Client: The target is a putative uroporphyrin-III c-methyltransferase from Lactobacillales, with this sequence: MTKIKLVRIYEHEQPAGYRILVDRLWPRGKSKKDANLDEWVKEIGPSTELRKWFNHDDTKYPEFRQKYIAELEHNPVTVSFVTRVKDELAKQDVLFLYGAKNKEHNQAVVLKEYVEQRL

The starting binder is a nanobody: QVQLVESGGGLVRTGGSLRLSCAASGSISDDFTAKWYRQAPGLQREWIATIRNSGSTTYASSVEGRFTGSRENEETVYLYLNNLEPEDTAVYYCEVRIWSDFGSYWGQGTQVTVSS

The two are predicted to dock like this:
């Protein structure tokens, strides 16, 4: 059974799968060659305003989650993104790559939950 | 707006080789990933190869070791078909997935026929 996996892009070892970077900004210190992506879907990431407001402040994470979900619901690429992930899950694991240090409180966690409810 | 054209198909004997190409009608100015598929008569379209933006490749087990995908520039992607067998007879398609607009673009296909 295939699954969506959250993978920090800086991890030394990374599992096999369809590699999607879901950060709006390119990860500092990574070349595109080394990232070895199948896609970079920066438009699925939180807005610049929301990202700056959150600023990795864990105390804001519950509010961030609600705001990001609202952004996803109005984002014109969301339906296409969910469809792409569903199609690839028929073939292989799908990796949501992200740069944030906090593995529990980041946008990729929210995005995975959002997508899984709509598969 | 990107239009893709596959070419290089044809009739070839068992054990022969072909080079397929997938050419964009204009420059693809953004990063992209290319994929190759084939569809034999009466069967569903089958994924056979992915060529990532990095140049790394992956293959379906049915073609691994015989087919090689590559990309040279922002306009052309290749699939080298070696040691062809009658079971490889199909229409071959390329797909280009452009990162910046979440685009997915397809060619019309090129026929490969492998005779015994």
């Amino acid at each position: 059974m295939t699954k969506i996996k959250l993978v920090r892009i800086y991890e030394h070892e990374q599992p096999a799968g369809y590699r999607i970077l879901v950060d709006r900004l390119w990860p500092r210190g990574k070349s595109k060659k080394d990232a070895n992506l199948d896609e970079w879907v920066k438009e699925i990431g939180p807005s610049t305003e929301l990202r700056k407001w959150f600023n990795h402040d864990d105390t804001k994470y519950p509010e961030f989650r609600q705001k990001y979900i609202a952004e996803l619901e109005h984002n014109p690429v969301t339906v296409s993104f969910v469809t792409r992930v569903k199609d690839e899950l028929a073939k292989q694991d799908v990796l949501f790559l992200y740069g944030a240090k906090n593995k529990e409180h980041n946008q990729a966690v929210v995005l995975k939950e959002y997508v899984e409810q709509r598969l | 707006q990107v239009q893709l054209v596959e070419s290089g198909g044809g009739l070839v004997r068992t054990g022969g080789s072909l080079r397929l190409s997938c050419a964009a009608s204009g420059s693809i100015s953004d990063d992209f990933t290319a994929k190759w598929y084939r569809q034999a008569p009466g069967l569903q379209r089958e994924w056979i190869a992915t060529i990532r933006n990095s140049g790394s490749t992956t293959y379906a087990s049915s073609v691994e070791g015989r087919f090689t995908g590559s990309r040279e520039n922002e306009e052309t992607v290749y699939l080298y078909l070696n040691n062809l067998e009658p079971e490889d007879t199909a229409v071959y398609y390329c797909e280009v997935r452009i990162w910046s607009d979440f685009g997915s673009y397809w060619g019309q296909g090129t026929q490969v026929t492998v005779s015994s």

Where does it sit?

Consultant: Its CDR1 and CDR2 meet the target around Lys32, Asn36 and Asp38. CDR3 follows the target loop from Leu37 to Val41 and reaches a helix bearing Ser80, Phe81, Arg84 and Glu88. Numbering is sequential along each chain, without an antibody scheme. All structures and outcomes here are computed predictions, not laboratory measurements.

Client: How does a candidate with S56T in CDR2 and S100N in CDR3 fare?

Consultant: It scores above the start and becomes the parent, the design that subsequent substitutions build on. Ser100 only grazes the target's Glu43, whereas Asn100 forms a backbone-to-backbone hydrogen bond with Trp40, rests against Lys42 and bonds to its backbone. Thr56 keeps serine's hydrogen bond to the target's Asn36. Position 100 changes more visibly, but either substitution could contribute.

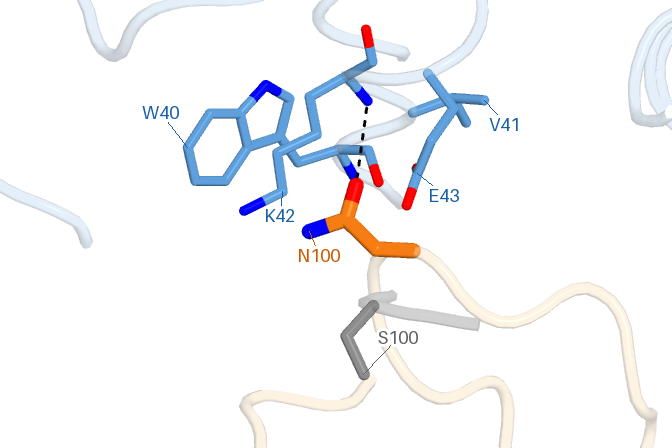
S100N beside target Trp40, Lys42 and Glu43, with the old side chain gray, the new one orange and target residues blue. Throughout, dashed lines are the polar contacts of just the one model drawn; a bond that most other predictions lack is treated as absent in the text.

Client: What about reversing a CDR3 charge with R97E?

Consultant: Predicted affinity falls sharply. Arg97 hydrogen-bonds to the target's Tyr18 and forms a salt bridge with Glu88, despite the positive Arg84 and Lys91 nearby. Glutamate pairs with Arg84, but gives up Tyr18 and Glu88 and sits near the target's negative Glu39, apparently a poor exchange.

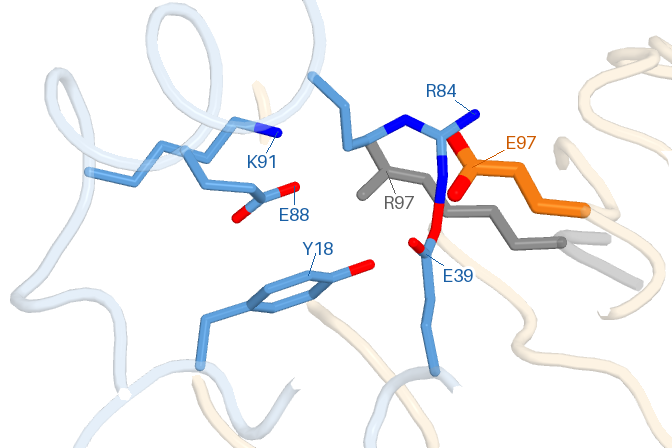
R97E among target Tyr18, Glu39, Arg84, Glu88 and Lys91.

Client: And T33D in CDR1 with N53G in CDR2?

Consultant: That candidate scores far below the parent and cannot be placed reliably on the target. In the parent, Thr33 lies against the target's Asp38 and bonds to its backbone, while Asn53 just brushes Lys32 and Leu37. Aspartate might repel Asp38, and glycine might loosen CDR2, but their effects cannot be separated.

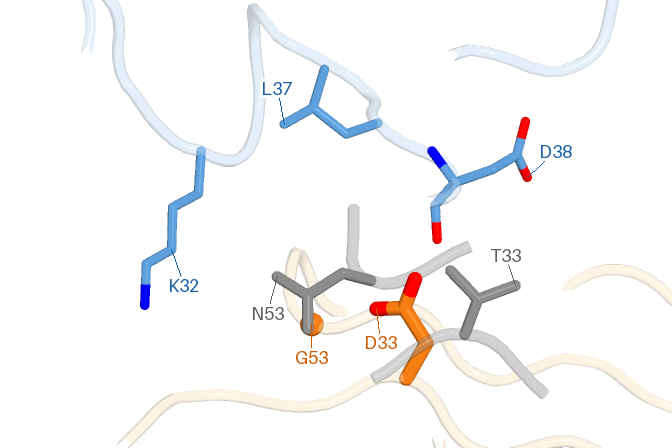
T33D and N53G with target Lys32, Leu37 and Asp38.

Client: What does S54K do in CDR2?

Consultant: Predicted binding is improved, so Lys54 is carried forward. Serine touches the target's Lys33 and hydrogen-bonds to Asn36; lysine instead lies against Lys32. Hydrogen bonds involving backbone also appear from binder Thr33, Thr56 and Phe102 to target Leu37, Asn36 and Arg84, respectively. The benefit may come from this wider settling of the interface.

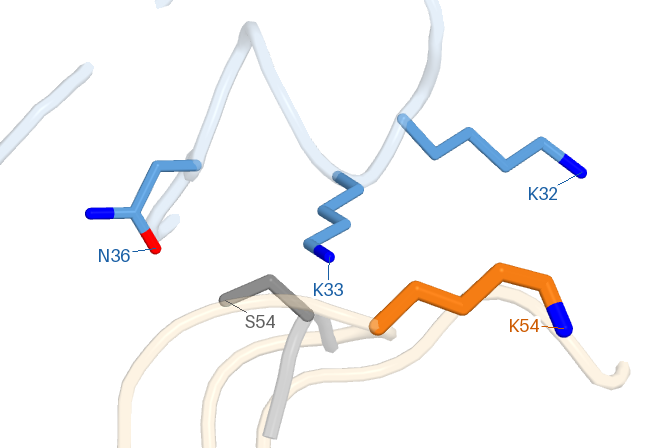
S54K near target Lys32, Lys33 and Asn36.

Client: And G55Q, right next door?

Consultant: It comes out far behind in the prediction. Gly55 skims the target's Lys33 and Asn36. Glutamine finds no lasting partner, and the backbone hydrogen bond between binder Thr56 and Asn36 disappears. Glycine allows backbone shapes that other residues resist, which this loop may need.

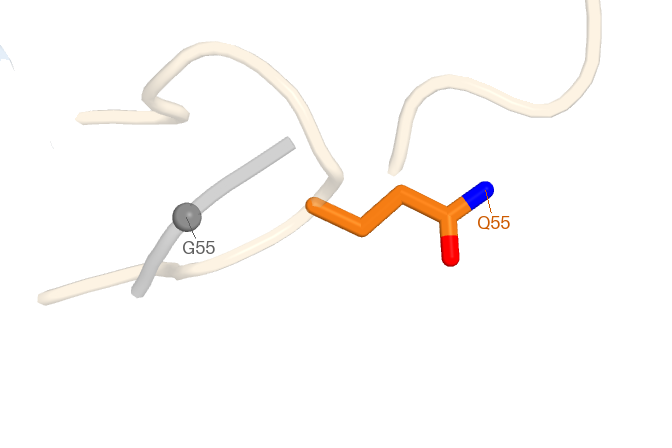
G55Q, with the old binder laid onto the new pose.

Client: Suppose D31N in CDR1 comes with G103L in CDR3?

Consultant: Predicted binding is reduced. Asp31's salt bridge to the target's Lys32 becomes an ordinary hydrogen bond, and neither residue at 103 holds a consistent contact. Binder Trp99 and Asn100 also lose their packing against target Lys32 and Trp40, respectively. The missing charge, the added bulk or both could be responsible.

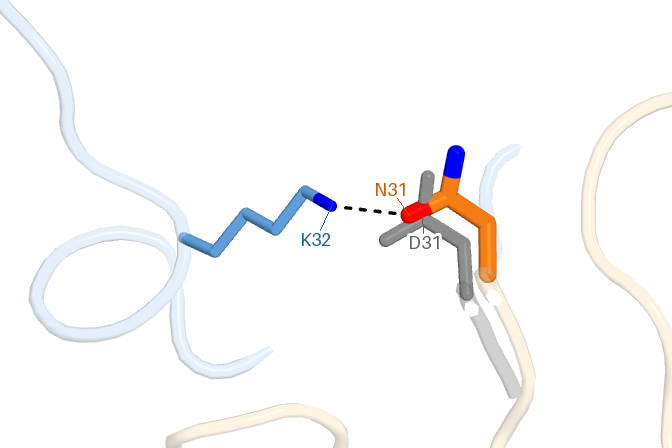
D31N beside target Lys32.

Client: How about two hydrophobic substitutions, T33F and R97M?

Consultant: The pair scores far below the parent, with no dependable binding arrangement. Methionine cannot reproduce Arg97's polar links to the target's Tyr18 and Glu88. Phenylalanine has no hydroxyl and may crowd the target backbone at Leu37 and Asp38, where Thr33 hydrogen-bonds. Both are plausible causes.

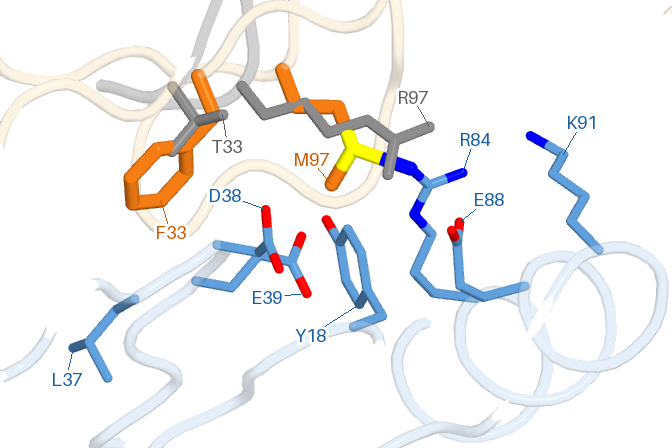
R97M and T33F with target Tyr18, Leu37, Asp38 and Glu88.

Client: What happens with N100P?

Consultant: Predicted affinity drops steeply. Proline still touches the target's Trp40, but the backbone pairing with it is gone, as are the Lys42 contacts. CDR2 loses contacts too. Proline lacks a backbone NH and restricts the chain, so it probably suits this pairing poorly.

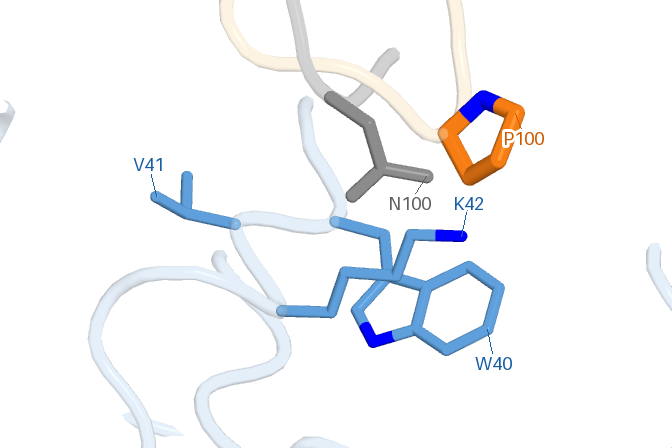
N100P alongside target Trp40, Val41 and Lys42.

Client: And G55Q together with W99Y in CDR3?

Consultant: This candidate lands far behind the parent in the prediction. Trp99 spreads across the target's Trp26, Lys32, Leu37, Glu39 and Trp40. The smaller tyrosine loses Trp26 and Glu39, and its hydrogen bond moves from the backbone of Asp38 to that of Leu37. Since G55Q alone already costs a great deal, tyrosine's own effect remains uncertain.

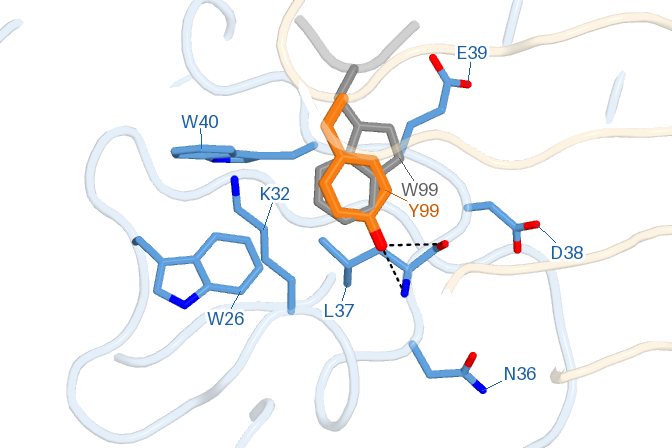
W99Y amid target Trp26, Lys32, Leu37, Asp38, Glu39 and Trp40.

Client: What does R52F give in CDR2?

Consultant: A large reduction in predicted binding. Arg52 forms a salt bridge with the target's Asp38 and bonds to the Gly17 backbone. Phenylalanine retains only the packing against Asn36 and Leu37, and binder Thr33 and Trp99 lose their bonds to the Asp38 backbone. Binder Lys35 picks up a salt bridge to Asp38, which suggests that a positive charge from elsewhere is not enough.

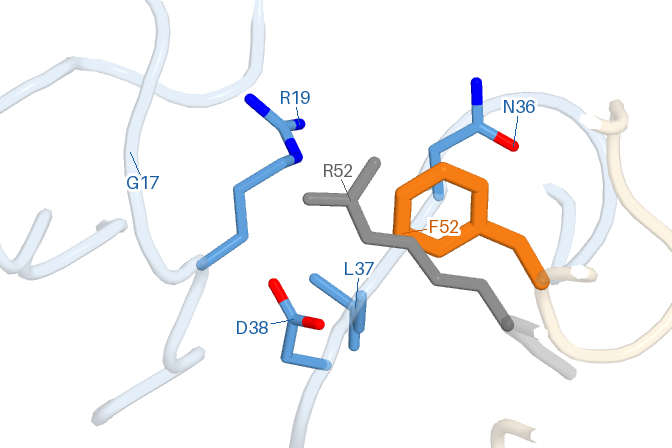
R52F with target Gly17, Asn36, Leu37 and Asp38.

Client: How does S104G in CDR3 compare?

Consultant: Predicted binding is essentially unchanged, and the parent stays. Serine's hydrogen bond to the target's Arg84 goes, while binder Phe102 trades its backbone bond to Arg84 for packing. The serine's bond seems dispensable.

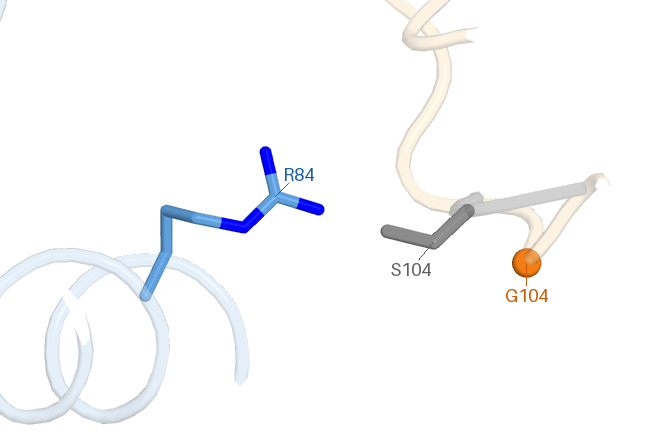
S104G beside target Arg84.

Client: What if K54E reverses that CDR2 charge?

Consultant: It scores below the parent. Both side chains lie against the target's Lys32, and glutamate gains no salt bridge there. Elsewhere, binder Thr33 loses its bond to the target's Leu37 backbone, and some CDR3 packing is lost or rearranged. Simple charge pairing would favor glutamate, so the local contact does not explain this result.

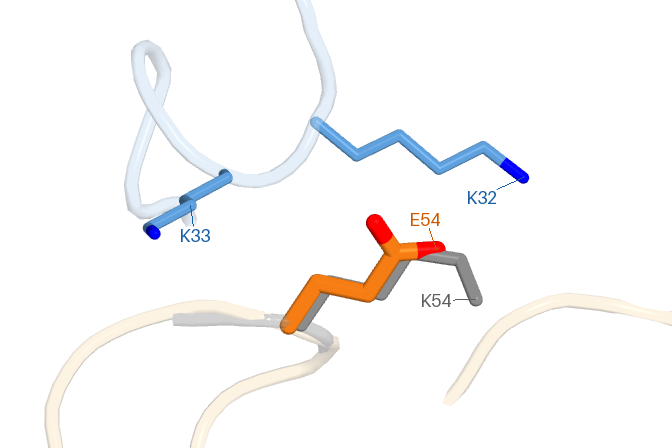
K54E near target Lys32 and Lys33.

Client: And T33R with N100W?

Consultant: Predicted affinity falls a long way, and no trustworthy pose emerges. Thr33 and Asn100 both hydrogen-bond to the target's backbone, the former at Leu37 and Asp38, the latter at Trp40 and Lys42. Much larger side chains may prevent such a close approach, though neither can be blamed individually.

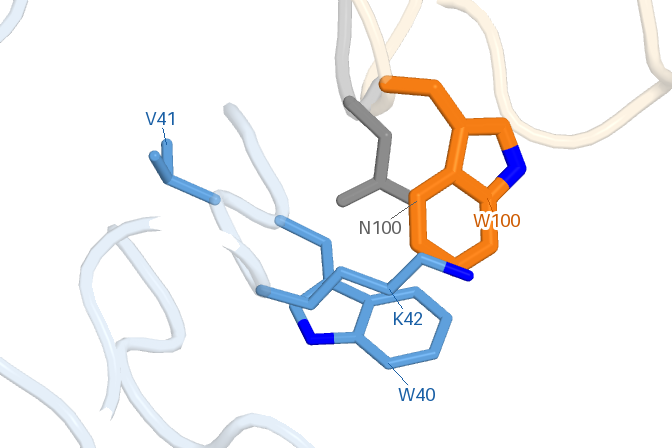
N100W laid onto the earlier design's pose, with target Trp40, Val41 and Lys42.

Client: What comes of D31W with R97M?

Consultant: The candidate scores far below the parent. Trp31 has no stable contact to replace the salt bridge to the target's Lys32, and Met97 touches Glu39 in place of Tyr18, Arg84 and Glu88. The binder shifts, and its Asp30 takes over the pairing with Lys32. Removing both charged anchors may be what lets it slide.

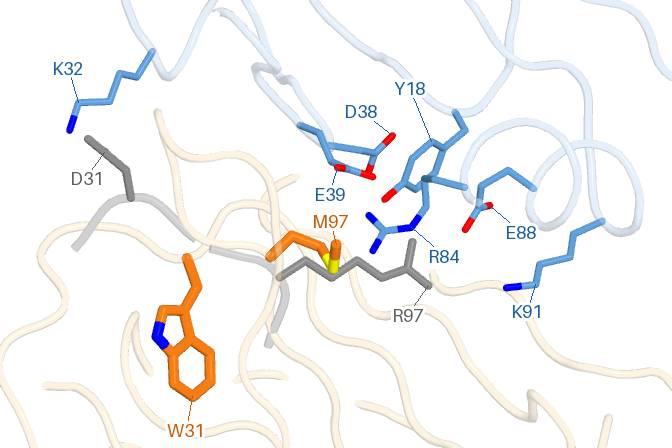
R97M and D31W with target Tyr18, Lys32, Glu39 and Glu88.

Client: How about R52L with F102S in CDR3?

Consultant: Predicted binding is greatly reduced, and the binder's placement becomes uncertain. Leucine cannot make Arg52's salt bridge to the target's Asp38. Serine offers little to cover the target's Val41, Val77, Ser80 and Phe81, where Phe102 sits. Either loss could matter.

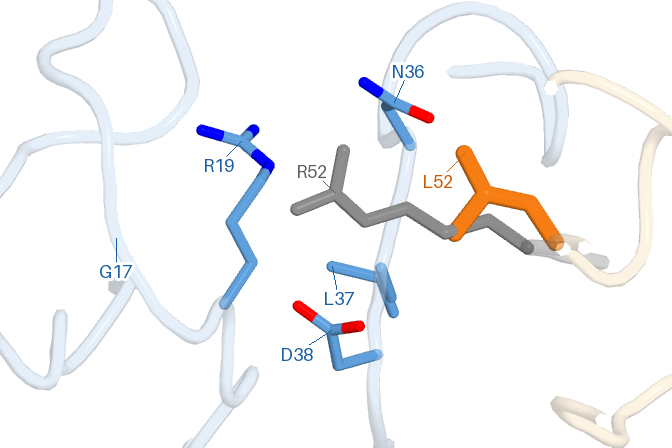
R52L laid onto the earlier design's pose, with target Gly17, Asn36, Leu37 and Asp38.

Client: And F102L by itself?

Consultant: Predicted affinity rises, making this the new parent. Leucine gives up the target's Val77 but keeps Val41, Ser80, Phe81 and the backbone hydrogen bond to Arg84. It also nestles against Arg84, and binder Gly103 gains a backbone bond to that residue. A smaller hydrophobic side chain may let the loop fit the helix more closely while still covering this largely nonpolar patch.

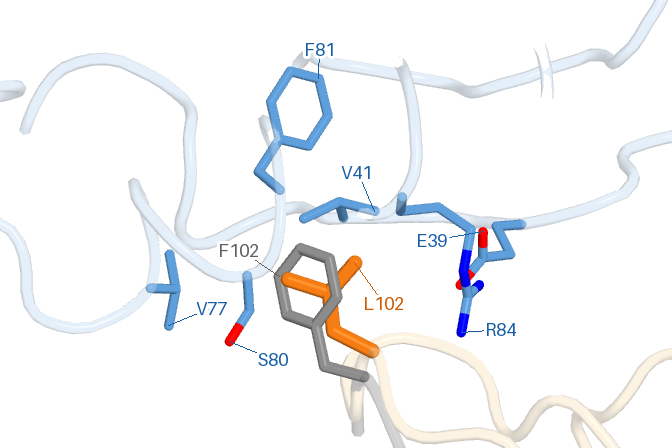
F102L among target Val41, Val77, Ser80, Phe81 and Arg84.

Client: What does T33S change?

Consultant: It scores about level with the parent, so Thr33 stays. Serine likewise touches the target's Asp38 and bonds to its backbone. Binder Trp99 loses its own bond to that backbone, while Arg97 gains packing against the target's Tyr18. Threonine's methyl group appears to matter little.

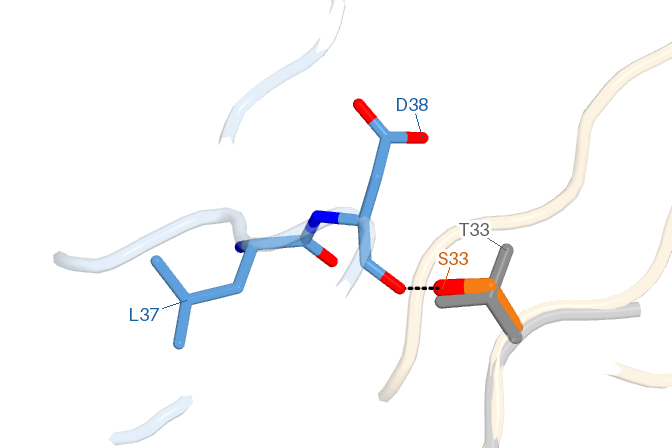
T33S beside target Leu37 and Asp38.

Client: Which design is best overall?

Consultant: The one carrying S54K, S56T, S100N and F102L. It scores far above the start, and its interface is predicted with confidence. Its sequence is: QVQLVESGGGLVRTGGSLRLSCAASGSISDDFTAKWYRQAPGLQREWIATIRNKGTTTYASSVEGRFTGSRENEETVYLYLNNLEPEDTAVYYCEVRIWNDLGSYWGQGTQVTVSS

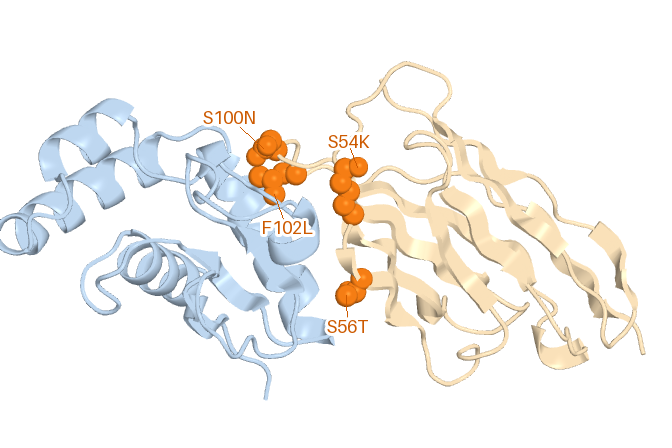
The final complex, with the target pale blue, the binder pale orange and side chains that differ from the start as orange spheres.

Client: So what does this target want from a binder?

Consultant: The predictions favor a close fit along the target's Asn36 to Lys42 stretch, with hydrogen bonds to its backbone. On the binder, that means a small hydroxyl side chain at 33, asparagine at 100 and probably the broad ring of Trp99, although no candidate changes it alone. They favor arginine at 52 for the target's Asp38 and Gly17, and at 97 for Tyr18 and Glu88. Binder Asp31 may help by pairing with Lys32.

At binder position 102, leucine is preferred to phenylalanine against the target's Val41 and Phe81. CDR2 does best with Lys54 and Gly55, accompanied by Thr56, while position 104 tolerates losing its side chain.

The predictions argue against phenylalanine at 52, glutamate at 54 or 97, glutamine at 55 and proline at 100. Bulky or charged residues at 33 also look risky, though that evidence comes only from paired substitutions.